# Antibody mutations against an addiction module antidote protein

The surface this antibody Fv covers centres on a proline-rich loop, flanked by helices that carry hydrophobic and acidic side chains. It belongs to an addiction module antidote protein from Sphingomonadales, and the sequence shown may be a single domain.

Target: MRIECLARRAELQELPDQAVRAVRALRRWVAARGTGRCTMDSLRAQLGCLRAAVHLQLLLEEVGAAWPEPFSVSPPCCPRLSHDETTLAGMLSLAAAADRPGFDRLLSDLLAEDVRERLYHSARVLSGVLPA

Starting antibody: VH: QVQLVQSGAEVKKPGSSVKVSCKASGGTFSYLSIHWVRQAPGQGLEYLGYIRTNPGKANYNEKFKGRVTITADKSTSTAYMELSSLRSEDTAVYYCARAIMGKTDSYFDYWGQGTMVTVSS VL: DVVMTQSPLSLPVTLGQPASISCRSSQSPWYWNDGNYLYWFQQRPGQSPRRLIYKVSNRDSGVPDRFSGSGSGTDFTLKISRVEAEDVGVYYCMQYEDRLVTFGQGTKLEIK

A model of the two together, with the target as the first chain:
């Protein structure tokens, strides 16, 4: 039986609070780029912490460099997640739980093992500095 | 030299299945995503879905829920699209097209020659 | 879901005259990386589609320079500066968004 049909998009409010903040920060970061506003100021405002903003930016740069397709981002006020935003949220949650096997299962259809190793480490670091 | 070669034309009865092949050559198959597009006679292009050949995960257009299966065989550098429970409106030319993962300037730069699938009683 | 709307759907043109095809997306997709993933294809009678333009304005190798693409946001245009007999066919715009490819309805270009 086919299980690979496109799933209905998940809603932002279904995520843990840390993941909601990260997704909203990503969306604002993309919007700031489009209007010439400072992207680091945007991340700081969304996360309330410079260290978290720096580490989120570093993680996002790694994701952007490795992603096999254009990373789709929803508008800031959209209640629904893109499939890519859902994957990012899952990465953060699994890294926060130190669940490397789950992290691999999430990403094995997208990314090679060496890339997953680097992303797992970066997500672990970020999870340690994100406000609860 | 990059080339996508598809299997030959098929005539099928309603309710049966068809499996179309797309053999890729001239590049590294494991870097590709293979996309499937169809065109009913006199109509426009309609997207079915794709597969990332490595590690082999398919993604489908919701319109074809449960009827389309896309697979890849790395040993033969060949992707397959299978459409089940065929109806007369599935009569179309089926195309494969490629992209190189991570390279957005590669999207659908090469297409297969097309495979005519005719569904008639 | 994104809907791509082309205008006109039928385009009769006198040889040597310019042609312009419009493509409008129902949504302005948001992307992490810069650029719009908007593509133009030509399908000559009896042939597979052939890519002409990638990422809004970049012409593929071997495509004559009389073809050009432009646009931003939700509005995109393919122009042919001087139509030749070999340009007869159907033209499609295409956009990638969130693991889905969407095509416009097609514009049939004919010589009148």
């Amino acid at each position: 039986m086919r299980i690979e049909c496109l799933a209905r998009r998940a809603e932002l409010q279904e995520l843990p609070d840390q993941a909601v903040r990260a997704v909203r920060a990503l969306r604002r970061w993309v919007a700031a780029r489009g209007t010439g506003r400072c992207t680091m100021d945007s991340l700081r405002a969304q996360l309330g912490c410079l260290r978290a903003a720096v580490h989120l930016q570093l993680l996002l740069e790694e994701v952007g460099a490795a992603w096999p397709e254009p990373f789709s981002v929803s508008p800031p006020c959209c209640p629904r997640l893109s499939h890519d935003e859902t994957t990012l949220a899952g990465m953060l949650s699994l890294a926060a739980a130190a669940d490397r096997p789950g992290f691999d299962r999430l990403l094995s259809d997208l990314l090679a093992e060496d890339v997953r190793e680097r992303l797992y480490h970066s997500a672990r670091v970020l999870s340690g500095v994100l406000p609860a | 030299q990059v080339q996508l070669v598809q299997s030959g034309a098929e005539v099928k009865k309603p309710g049966s299945s068809v499996k179309v092949s797309c053999k890729a050559s001239g590049g590294t198959f494991s870097y590709l995503s293979i996309h499937w597009v169809r065109q009913a006679p006199g109509q426009g292009l309609e997207y079915l879905g794709y597969i990332r050949t490595n590690p082999g995960k398919a993604n489908y257009n919701e319109k074809f829920k449960g009827r389309v299966t896309i697979t890849a065989d790395k040993s033969t550098s060949t992707a397959y699209m299978e459409l089940s429970s065929l109806r007369s409106e599935d009569t179309a030319v089926y195309y494969c097209a490629r992209a190189i993962m991570g390279k957005t300037d590669s999207y659908f730069d090469y297409w297969g020659q097309g495979t005519m699938v005719t569904v008639s009683s | 879901d994104v809907v791509m709307t082309q205008s006109p759907l039928s385009l009769p043109v006198t040889l040597g005259q310019p042609a312009s095809i419009s493509c409008r997306s129902s949504q302005s997709p948001w992307y992490w990386n810069d650029g719009n993933y908007l593509y133009w294809f030509q399908q000559r009678p009896g042939q597979s589609p052939r890519r002409l333009i990638y990422k809004v304005s970049n012409r593929d190798s071997g495509v004559p320079d009389r073809f050009s693409g432009s646009g931003s946001g939700t509005d995109f245009t393919l122009k042919i500066s001087r139509v030749e007999a070999e340009d007869v066919g159907v033209y499609y715009c295409m956009q990638y968004e969130d693991r889905l490819v969407t095509f416009g309805q097609g514009t049939k270009l004919e010589i009148k």

All structures and outcomes here are computed, not measured in an assay. H: and L: mark the antibody's heavy and light chains, each numbered sequentially, and unprefixed residues belong to the target. Each mutant is made from and compared with the template, the best design so far.

## H:Lys57Arg

H:Lys57, in CDR-H2, forms salt bridges with Glu4 and Asp109. Is arginine here predicted to be beneficial, detrimental or neutral?

Neutral, so the template stays. Arginine keeps the bridge to Asp109 and loses the one to Glu4, which therefore seems dispensable.

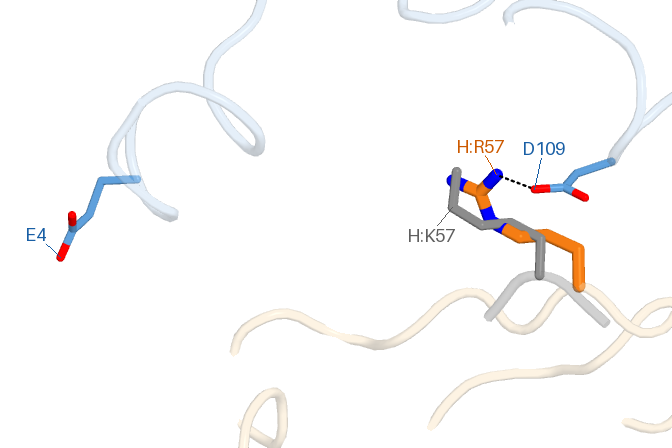
H:Lys57Arg beside Glu4 and Asp109, with the old side chain gray, the new one orange and target residues blue. Dashes in these pictures mark polar contacts in a single prediction; only those that persist from model to model count as bonds in the text.

## H:Arg52Tyr

H:Arg52, also in CDR-H2, pairs with Glu69 and hydrogen-bonds to the Asp109 backbone. Should we expect a gain, a loss or no change from tyrosine?

A loss. Tyrosine hydrogen-bonds to Glu69, but the salt bridge and the link to Asp109 disappear. H:Tyr50 also leaves Glu69, and H:Met101 leaves Pro68. A neutral hydroxyl is probably a poor substitute for positive charge between acidic residues.

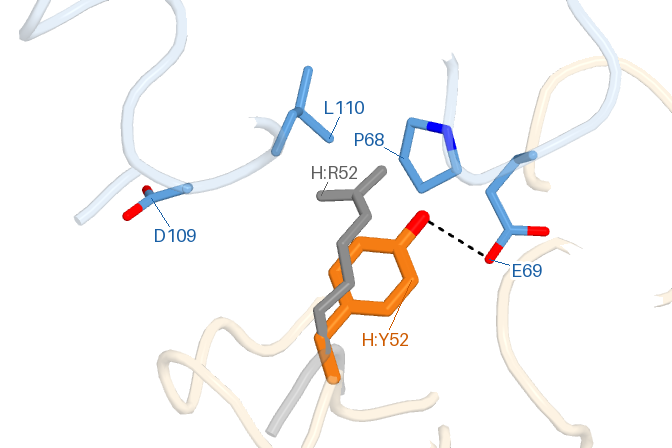
H:Arg52Tyr with Pro68, Glu69, Asp109 and Leu110.

## H:Lys57Tyr

An aromatic ring replaces the lysine that bridges Glu4 and Asp109. Is this mutant predicted to be a poorer binder than the template?

Yes, a poorer one. Tyrosine rests against Glu4 and gives up both salt bridges. Since arginine is tolerated, positive charge near Asp109 is likely what matters.

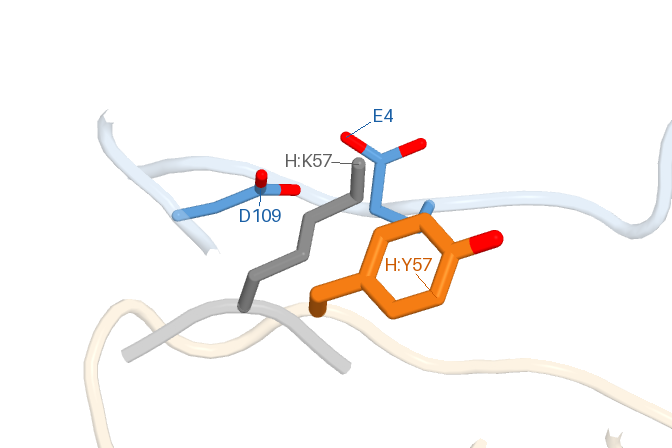
H:Lys57Tyr with Glu4 and Asp109.

## L:Tyr37Phe, L:Tyr96Phe and L:Arg99Gly

Both tyrosines lie against Pro70, and L:Tyr96 also meets Glu69. L:Arg99, in CDR-L3, touches His83 and pairs with Asp84. Is predicted binding stronger or weaker with these mutations?

Far weaker. The antibody cannot be placed reliably, so its new contacts are unknown. Glycine removes a charge and may loosen the loop, while the phenylalanines lack hydroxyls, but these effects cannot be separated.

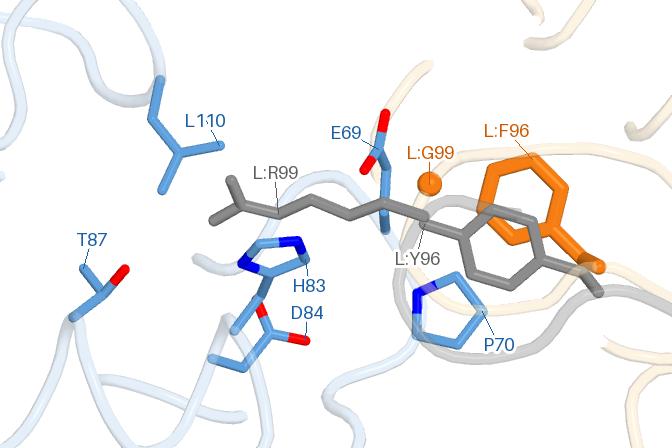
L:Arg99Gly and L:Tyr96Phe with Glu69, Pro70, His83 and Asp84.

## H:Tyr50Gln, H:Gly102Tyr and L:Asp98Lys

H:Tyr50 hydrogen-bonds to Glu69, and H:Gly102, in CDR-H3, bonds backbone to backbone with Pro68. L:Asp98 hydrogen-bonds to Ser72 and His83, close to the like charge of Asp84. What is the predicted consequence for target engagement?

Probably much weaker engagement, with no dependable bound structure to inspect. Lysine near Asp84 looks attractive on paper, but any benefit is outweighed, perhaps by lost hydrogen bonds or by crowding where the glycine sits.

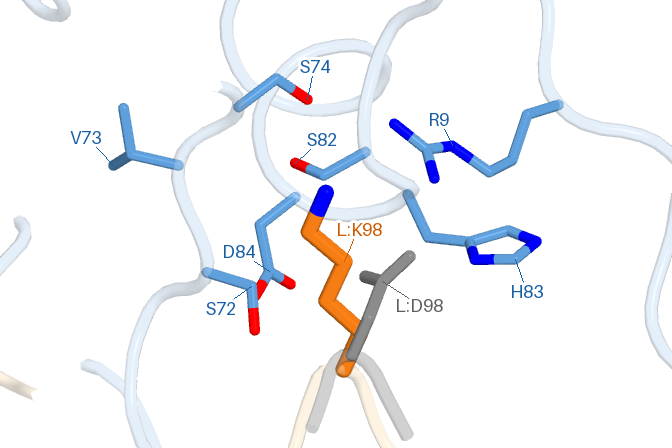
L:Asp98Lys laid onto the template's pose, with Arg9, Ser72, His83 and Asp84.

## L:Glu97Tyr

L:Glu97, in CDR-L3, only grazes Ser72. Is tyrosine expected to raise, lower or preserve binding?

It raises predicted binding greatly, and this mutant becomes the template. L:Tyr97 lies against Ser72 and hydrogen-bonds to the Val73 backbone. The ring probably fills space along the target loop that glutamate leaves unused, and shedding a negative charge may also help. The gain comes although H:Arg52 loses its bond to Asp109, L:Trp32 its contact with Leu26, and L:Arg99 its bridge to Asp84.

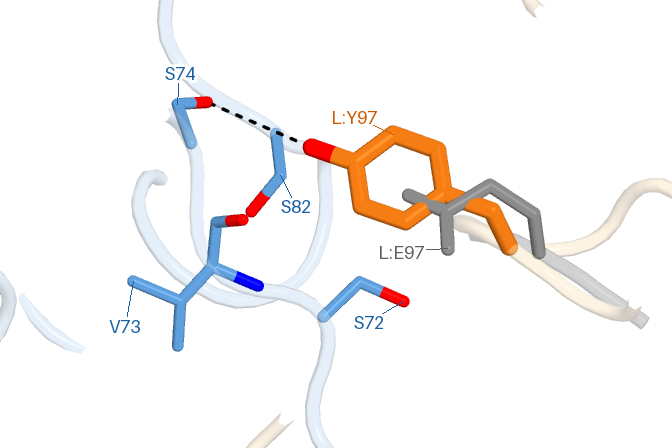
L:Glu97Tyr with Ser72, Val73, Ser74 and Ser82.

## H:Arg52Met, H:Tyr107Phe, L:Tyr96Gln and L:Asp98Tyr

H:Arg52 pairs with Glu69, while H:Tyr107 and L:Tyr96 press on Pro70. L:Asp98 now bridges to Arg9 as well as bonding to Ser72 and His83. Is this set predicted to be beneficial, detrimental or neutral?

Strongly detrimental, and no trustworthy placement emerges. Removing the charged partners of Glu69 and Arg9, along with a ring beside Pro70, plausibly costs too much, though no single mutation can be blamed.

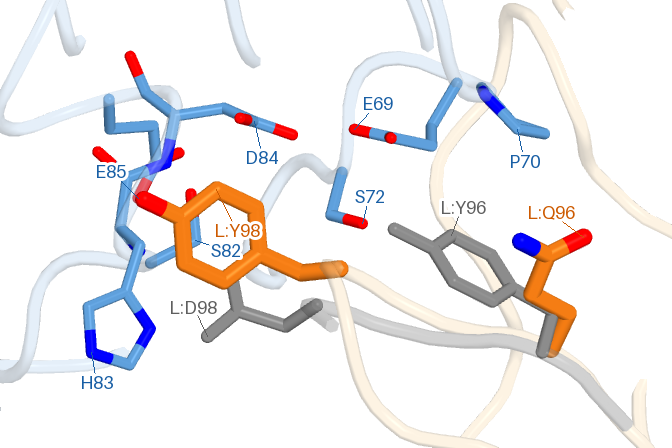
L:Asp98Tyr and L:Tyr96Gln laid onto the template's pose, with Glu69, Pro70, Ser72 and His83.

## H:Pro55Ser, L:Trp30Tyr and L:Trp32Tyr

H:Pro55 touches Asp109. In CDR-L1, L:Trp30 rests on Val30 and Ala31, while L:Trp32 meets Trp29, Glu61 and Gly64. Is a gain, a loss or no change predicted?

A gain, and all three mutations enter the template. H:Ser55 still touches Asp109, and L:Tyr30 meets Val30 and Gly34. L:Tyr32 nestles among Trp29, Val30, Leu60, Gly64, Phe71 and Val73, hydrogen-bonding to the Leu60 and Gly64 backbones. Elsewhere, L:Asn33 gains contact with Gly64 and L:Tyr97 loses its bond to Val73. The smaller ring of L:Tyr32 may fit this pocket better, but its share of the gain is not isolated.

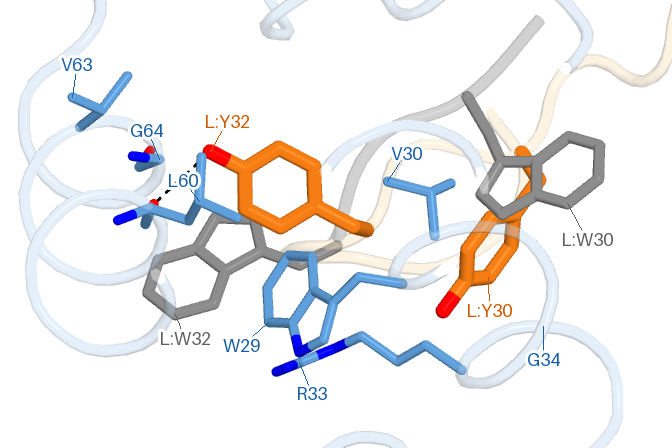
L:Trp32Tyr and L:Trp30Tyr with Trp29, Val30, Gly34, Leu60 and Gly64.

## H:Lys57Arg on the current template

H:Lys57 now pairs only with Asp109. Is the arginine mutant a poorer predicted binder in this setting?

No, an equivalent one, and lysine stays. Arginine forms the same salt bridge, so either cation appears to serve.

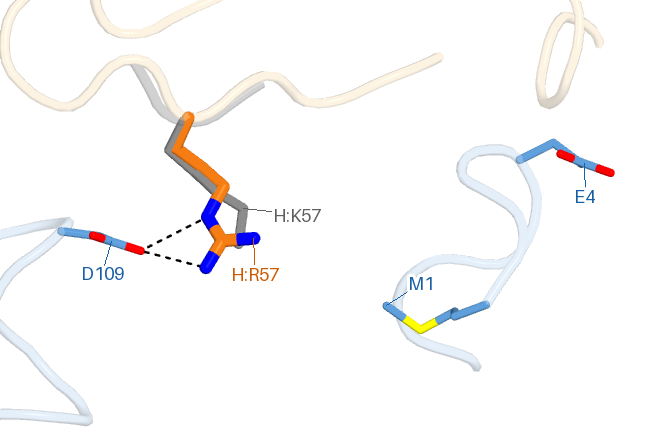
H:Lys57Arg with Met1, Glu4 and Asp109.

## H:Tyr50Ile, L:Tyr31Phe, L:Asn33Ser and L:Tyr96Trp

H:Tyr50 hydrogen-bonds to Glu69, and L:Tyr31 and L:Asn33 both bond to the Gly64 backbone. L:Tyr96 covers Glu69 and Pro70. Is this mutant expected to bind more strongly or more weakly than the template?

More weakly. The antibody shifts, with H:Ile50 only brushing Glu69 and L:Ser33 scarcely reaching Arg33. L:Phe31 keeps Pro70 but not the bond to Gly64, while L:Trp96 retains its predecessor's partners. The missing hydrogen bonds are a likely collective cause.

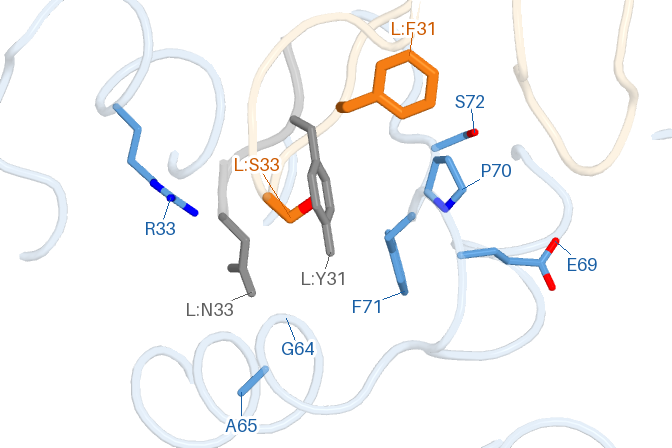
L:Tyr31Phe and L:Asn33Ser with Arg33, Gly64, Pro70 and Phe71.

## L:Tyr30Leu

L:Tyr30 leans on Val30 and Gly34. What does leucine do to predicted engagement?

Probably nothing, and the template is kept. Leucine touches Val30 and Val73 and bonds backbone to backbone with the latter. Other contacts trade off: H:Arg52 gains a bridge to Asp109, while H:Tyr107 leaves Pro70. The ring of L:Tyr30 seems unnecessary.

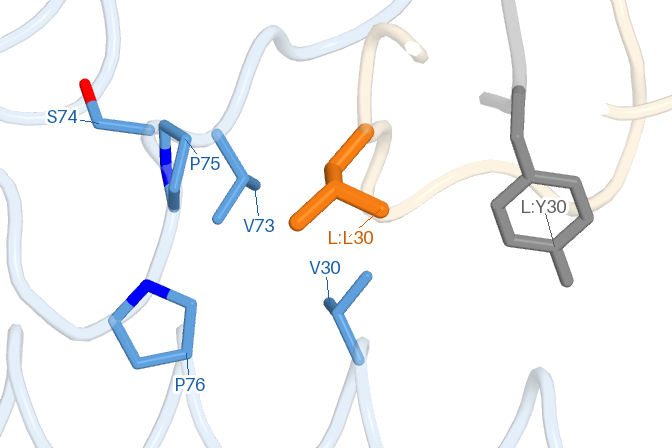
L:Tyr30Leu with Val30, Val73 and Pro75, the template laid onto the mutant's pose.

## H:Tyr50Thr, H:Lys57Glu and H:Tyr107Phe

H:Tyr50 bonds to Glu69, H:Lys57 pairs with Asp109, and H:Tyr107 sits against Pro70. Do these mutations raise, lower or preserve computed binding?

They lower it. None of the new residues keeps a lasting hold on the target, and H:Ser55 and H:Met101 lose Asp109 and Pro68, respectively. Glutamate may be repelled by Asp109, and threonine is probably too short to reach Glu69, though their separate costs are unknown.

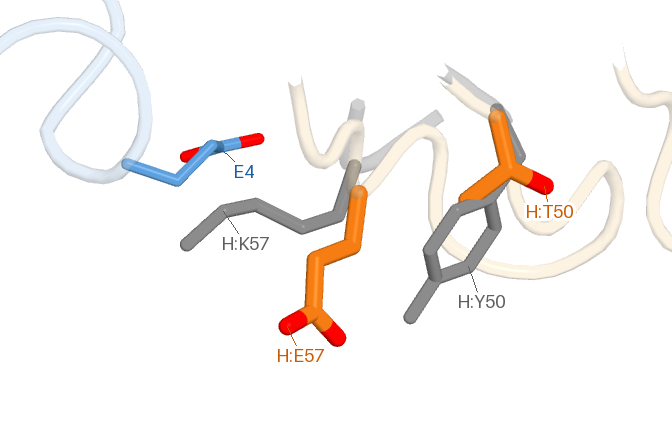
H:Lys57Glu and H:Tyr50Thr with Glu4, the template laid onto the mutant's pose.

## L:Asp98Asn

L:Asp98 bridges to Arg9 and bonds to Ser72 and His83, but sits near Asp84. Is its uncharged counterpart predicted to be beneficial, detrimental or neutral?

Neutral, so aspartate remains. Asparagine keeps the bonds to Ser72 and the His83 backbone, losing those to Arg9 and the His83 side chain. Relief from repulsion by Asp84 may offset the loss.

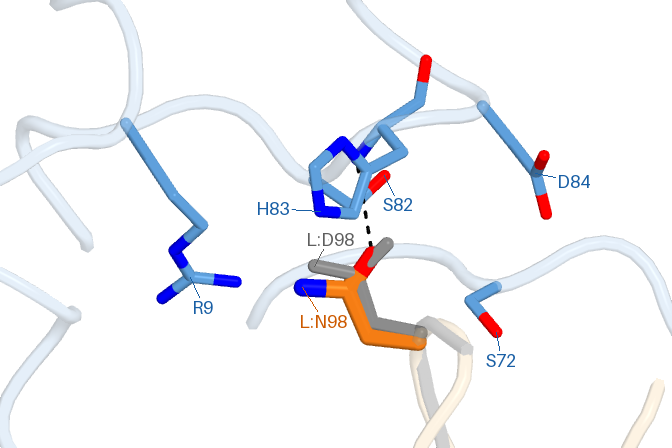
L:Asp98Asn with Arg9, Ser72, His83 and Asp84.

## H:Lys57Arg, L:Tyr30Arg, L:Tyr32Leu and L:Tyr96Trp

H:Lys57 pairs with Asp109, and L:Tyr30 touches Val30 and Gly34. L:Tyr32 occupies the pocket by Trp29 and Leu60, and L:Tyr96 covers Glu69 and Pro70. Is the prediction a gain, a loss or no change?

A gain, making this the template. The antibody shifts, and L:Leu32 settles among Leu26, Trp29, Leu60, Val63, Gly64 and Phe71, bonding backbone to backbone with Phe71. L:Arg30 makes a similar bond with Val73 and lies along Pro75. H:Arg57 and L:Trp96 keep the old partners, while H:Arg52 and H:Asn54 gain bonds to Asp109.

Leucine plausibly suits the nonpolar pocket, and the closer hold on Asp109 may contribute. H:Lys57Arg alone is neutral, which points to the light-chain mutations or to the combination.

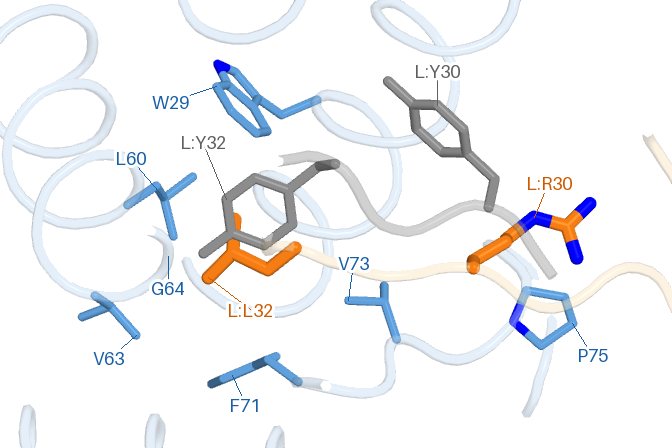
L:Tyr32Leu and L:Tyr30Arg with Trp29, Leu60, Phe71, Val73 and Pro75.

## L:Arg30Leu

L:Arg30 lies along Val73 and Pro75, its backbone bonded to Val73. Is the leucine mutant expected to be a poorer binder?

No, an equivalent one, so arginine stays. Leucine exchanges Pro75 for Val30 and keeps the backbone bond, suggesting that charge matters little here.

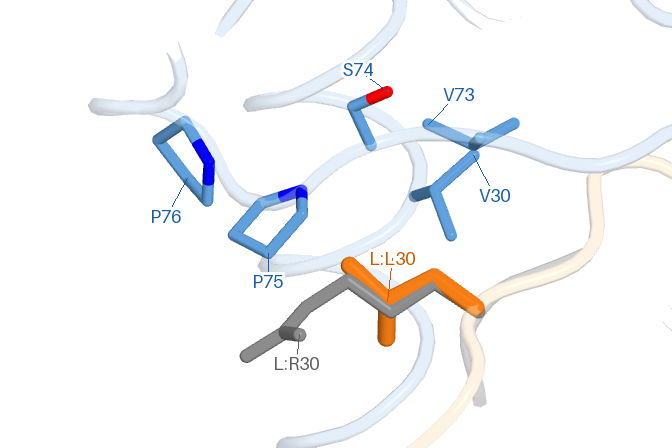
L:Arg30Leu with Val30, Val73 and Pro75.

## H:Ala58Thr, H:Ile100Glu, L:Arg30Leu and L:Val101Ala

Of the residues replaced, only L:Arg30 consistently touches the target, at Val73 and Pro75. Is modelled binding stronger or weaker than the template's?

Neither: it is about on par, and the template stands. L:Leu30 again meets Val30 and Val73, and the other new residues make no lasting contact. H:Arg57 gains bonds to the Arg105 and Leu106 backbones, while H:Tyr50 loses Glu69 and H:Tyr107 its bond to Pro68. These changes may roughly cancel.

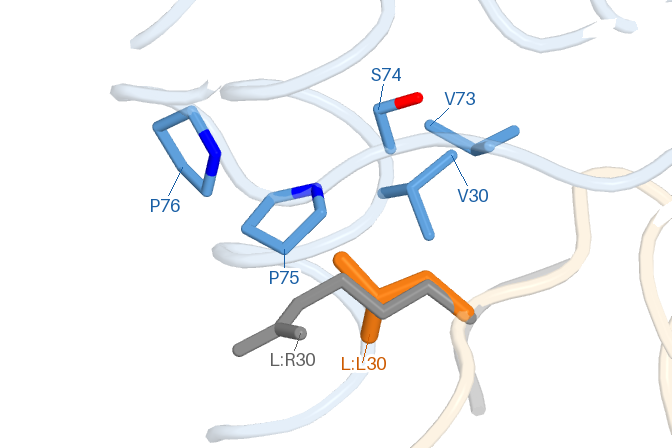
L:Arg30Leu in the combined mutant, with Val30, Val73, Pro75 and Pro76.

## What this target wants from a binder

The best design carries H:Pro55Ser, H:Lys57Arg, L:Trp30Arg, L:Trp32Leu, L:Tyr96Trp and L:Glu97Tyr relative to the start. Its predicted binding is far better, and its interface is modelled with confidence.

Final antibody: VH: QVQLVQSGAEVKKPGSSVKVSCKASGGTFSYLSIHWVRQAPGQGLEYLGYIRTNSGRANYNEKFKGRVTITADKSTSTAYMELSSLRSEDTAVYYCARAIMGKTDSYFDYWGQGTMVTVSS VL: DVVMTQSPLSLPVTLGQPASISCRSSQSPRYLNDGNYLYWFQQRPGQSPRRLIYKVSNRDSGVPDRFSGSGSGTDFTLKISRVEAEDVGVYYCMQWYDRLVTFGQGTKLEIK

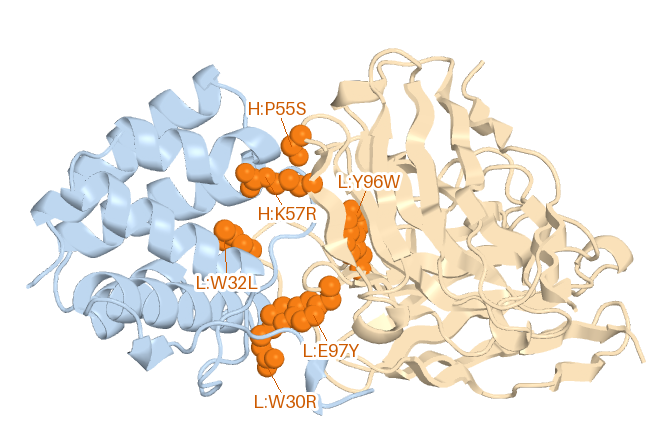
The final complex, with the target pale blue, the antibody pale orange and side chains that differ from the start as orange spheres.

Along the loop from Pro68 to Val73, the predictions favor aromatic side chains. L:Tyr97 beside Ser72 is the only gain traced to a single mutation, and L:Tyr31, L:Tyr37, L:Trp96 and H:Tyr107 surround Pro70. In the pocket by Trp29 and Leu60, they favor L:Leu32 or L:Tyr32, though both arrive with other mutations.

At Glu69 and Asp109, they favor positive charge from H:Arg52 and from H:Arg57 or H:Lys57, probably supported by the hydroxyl of H:Tyr50. There is more freedom at L:30, where leucine matches tyrosine or arginine, and at L:98, where asparagine matches aspartate.

The predictions argue against neutral or acidic replacements for the CDR-H2 cations, and against removing several polar contacts at once. Bulky residues at H:102 or L:98 and glycine at L:99 also warrant caution, although the evidence against them comes only from combined mutants.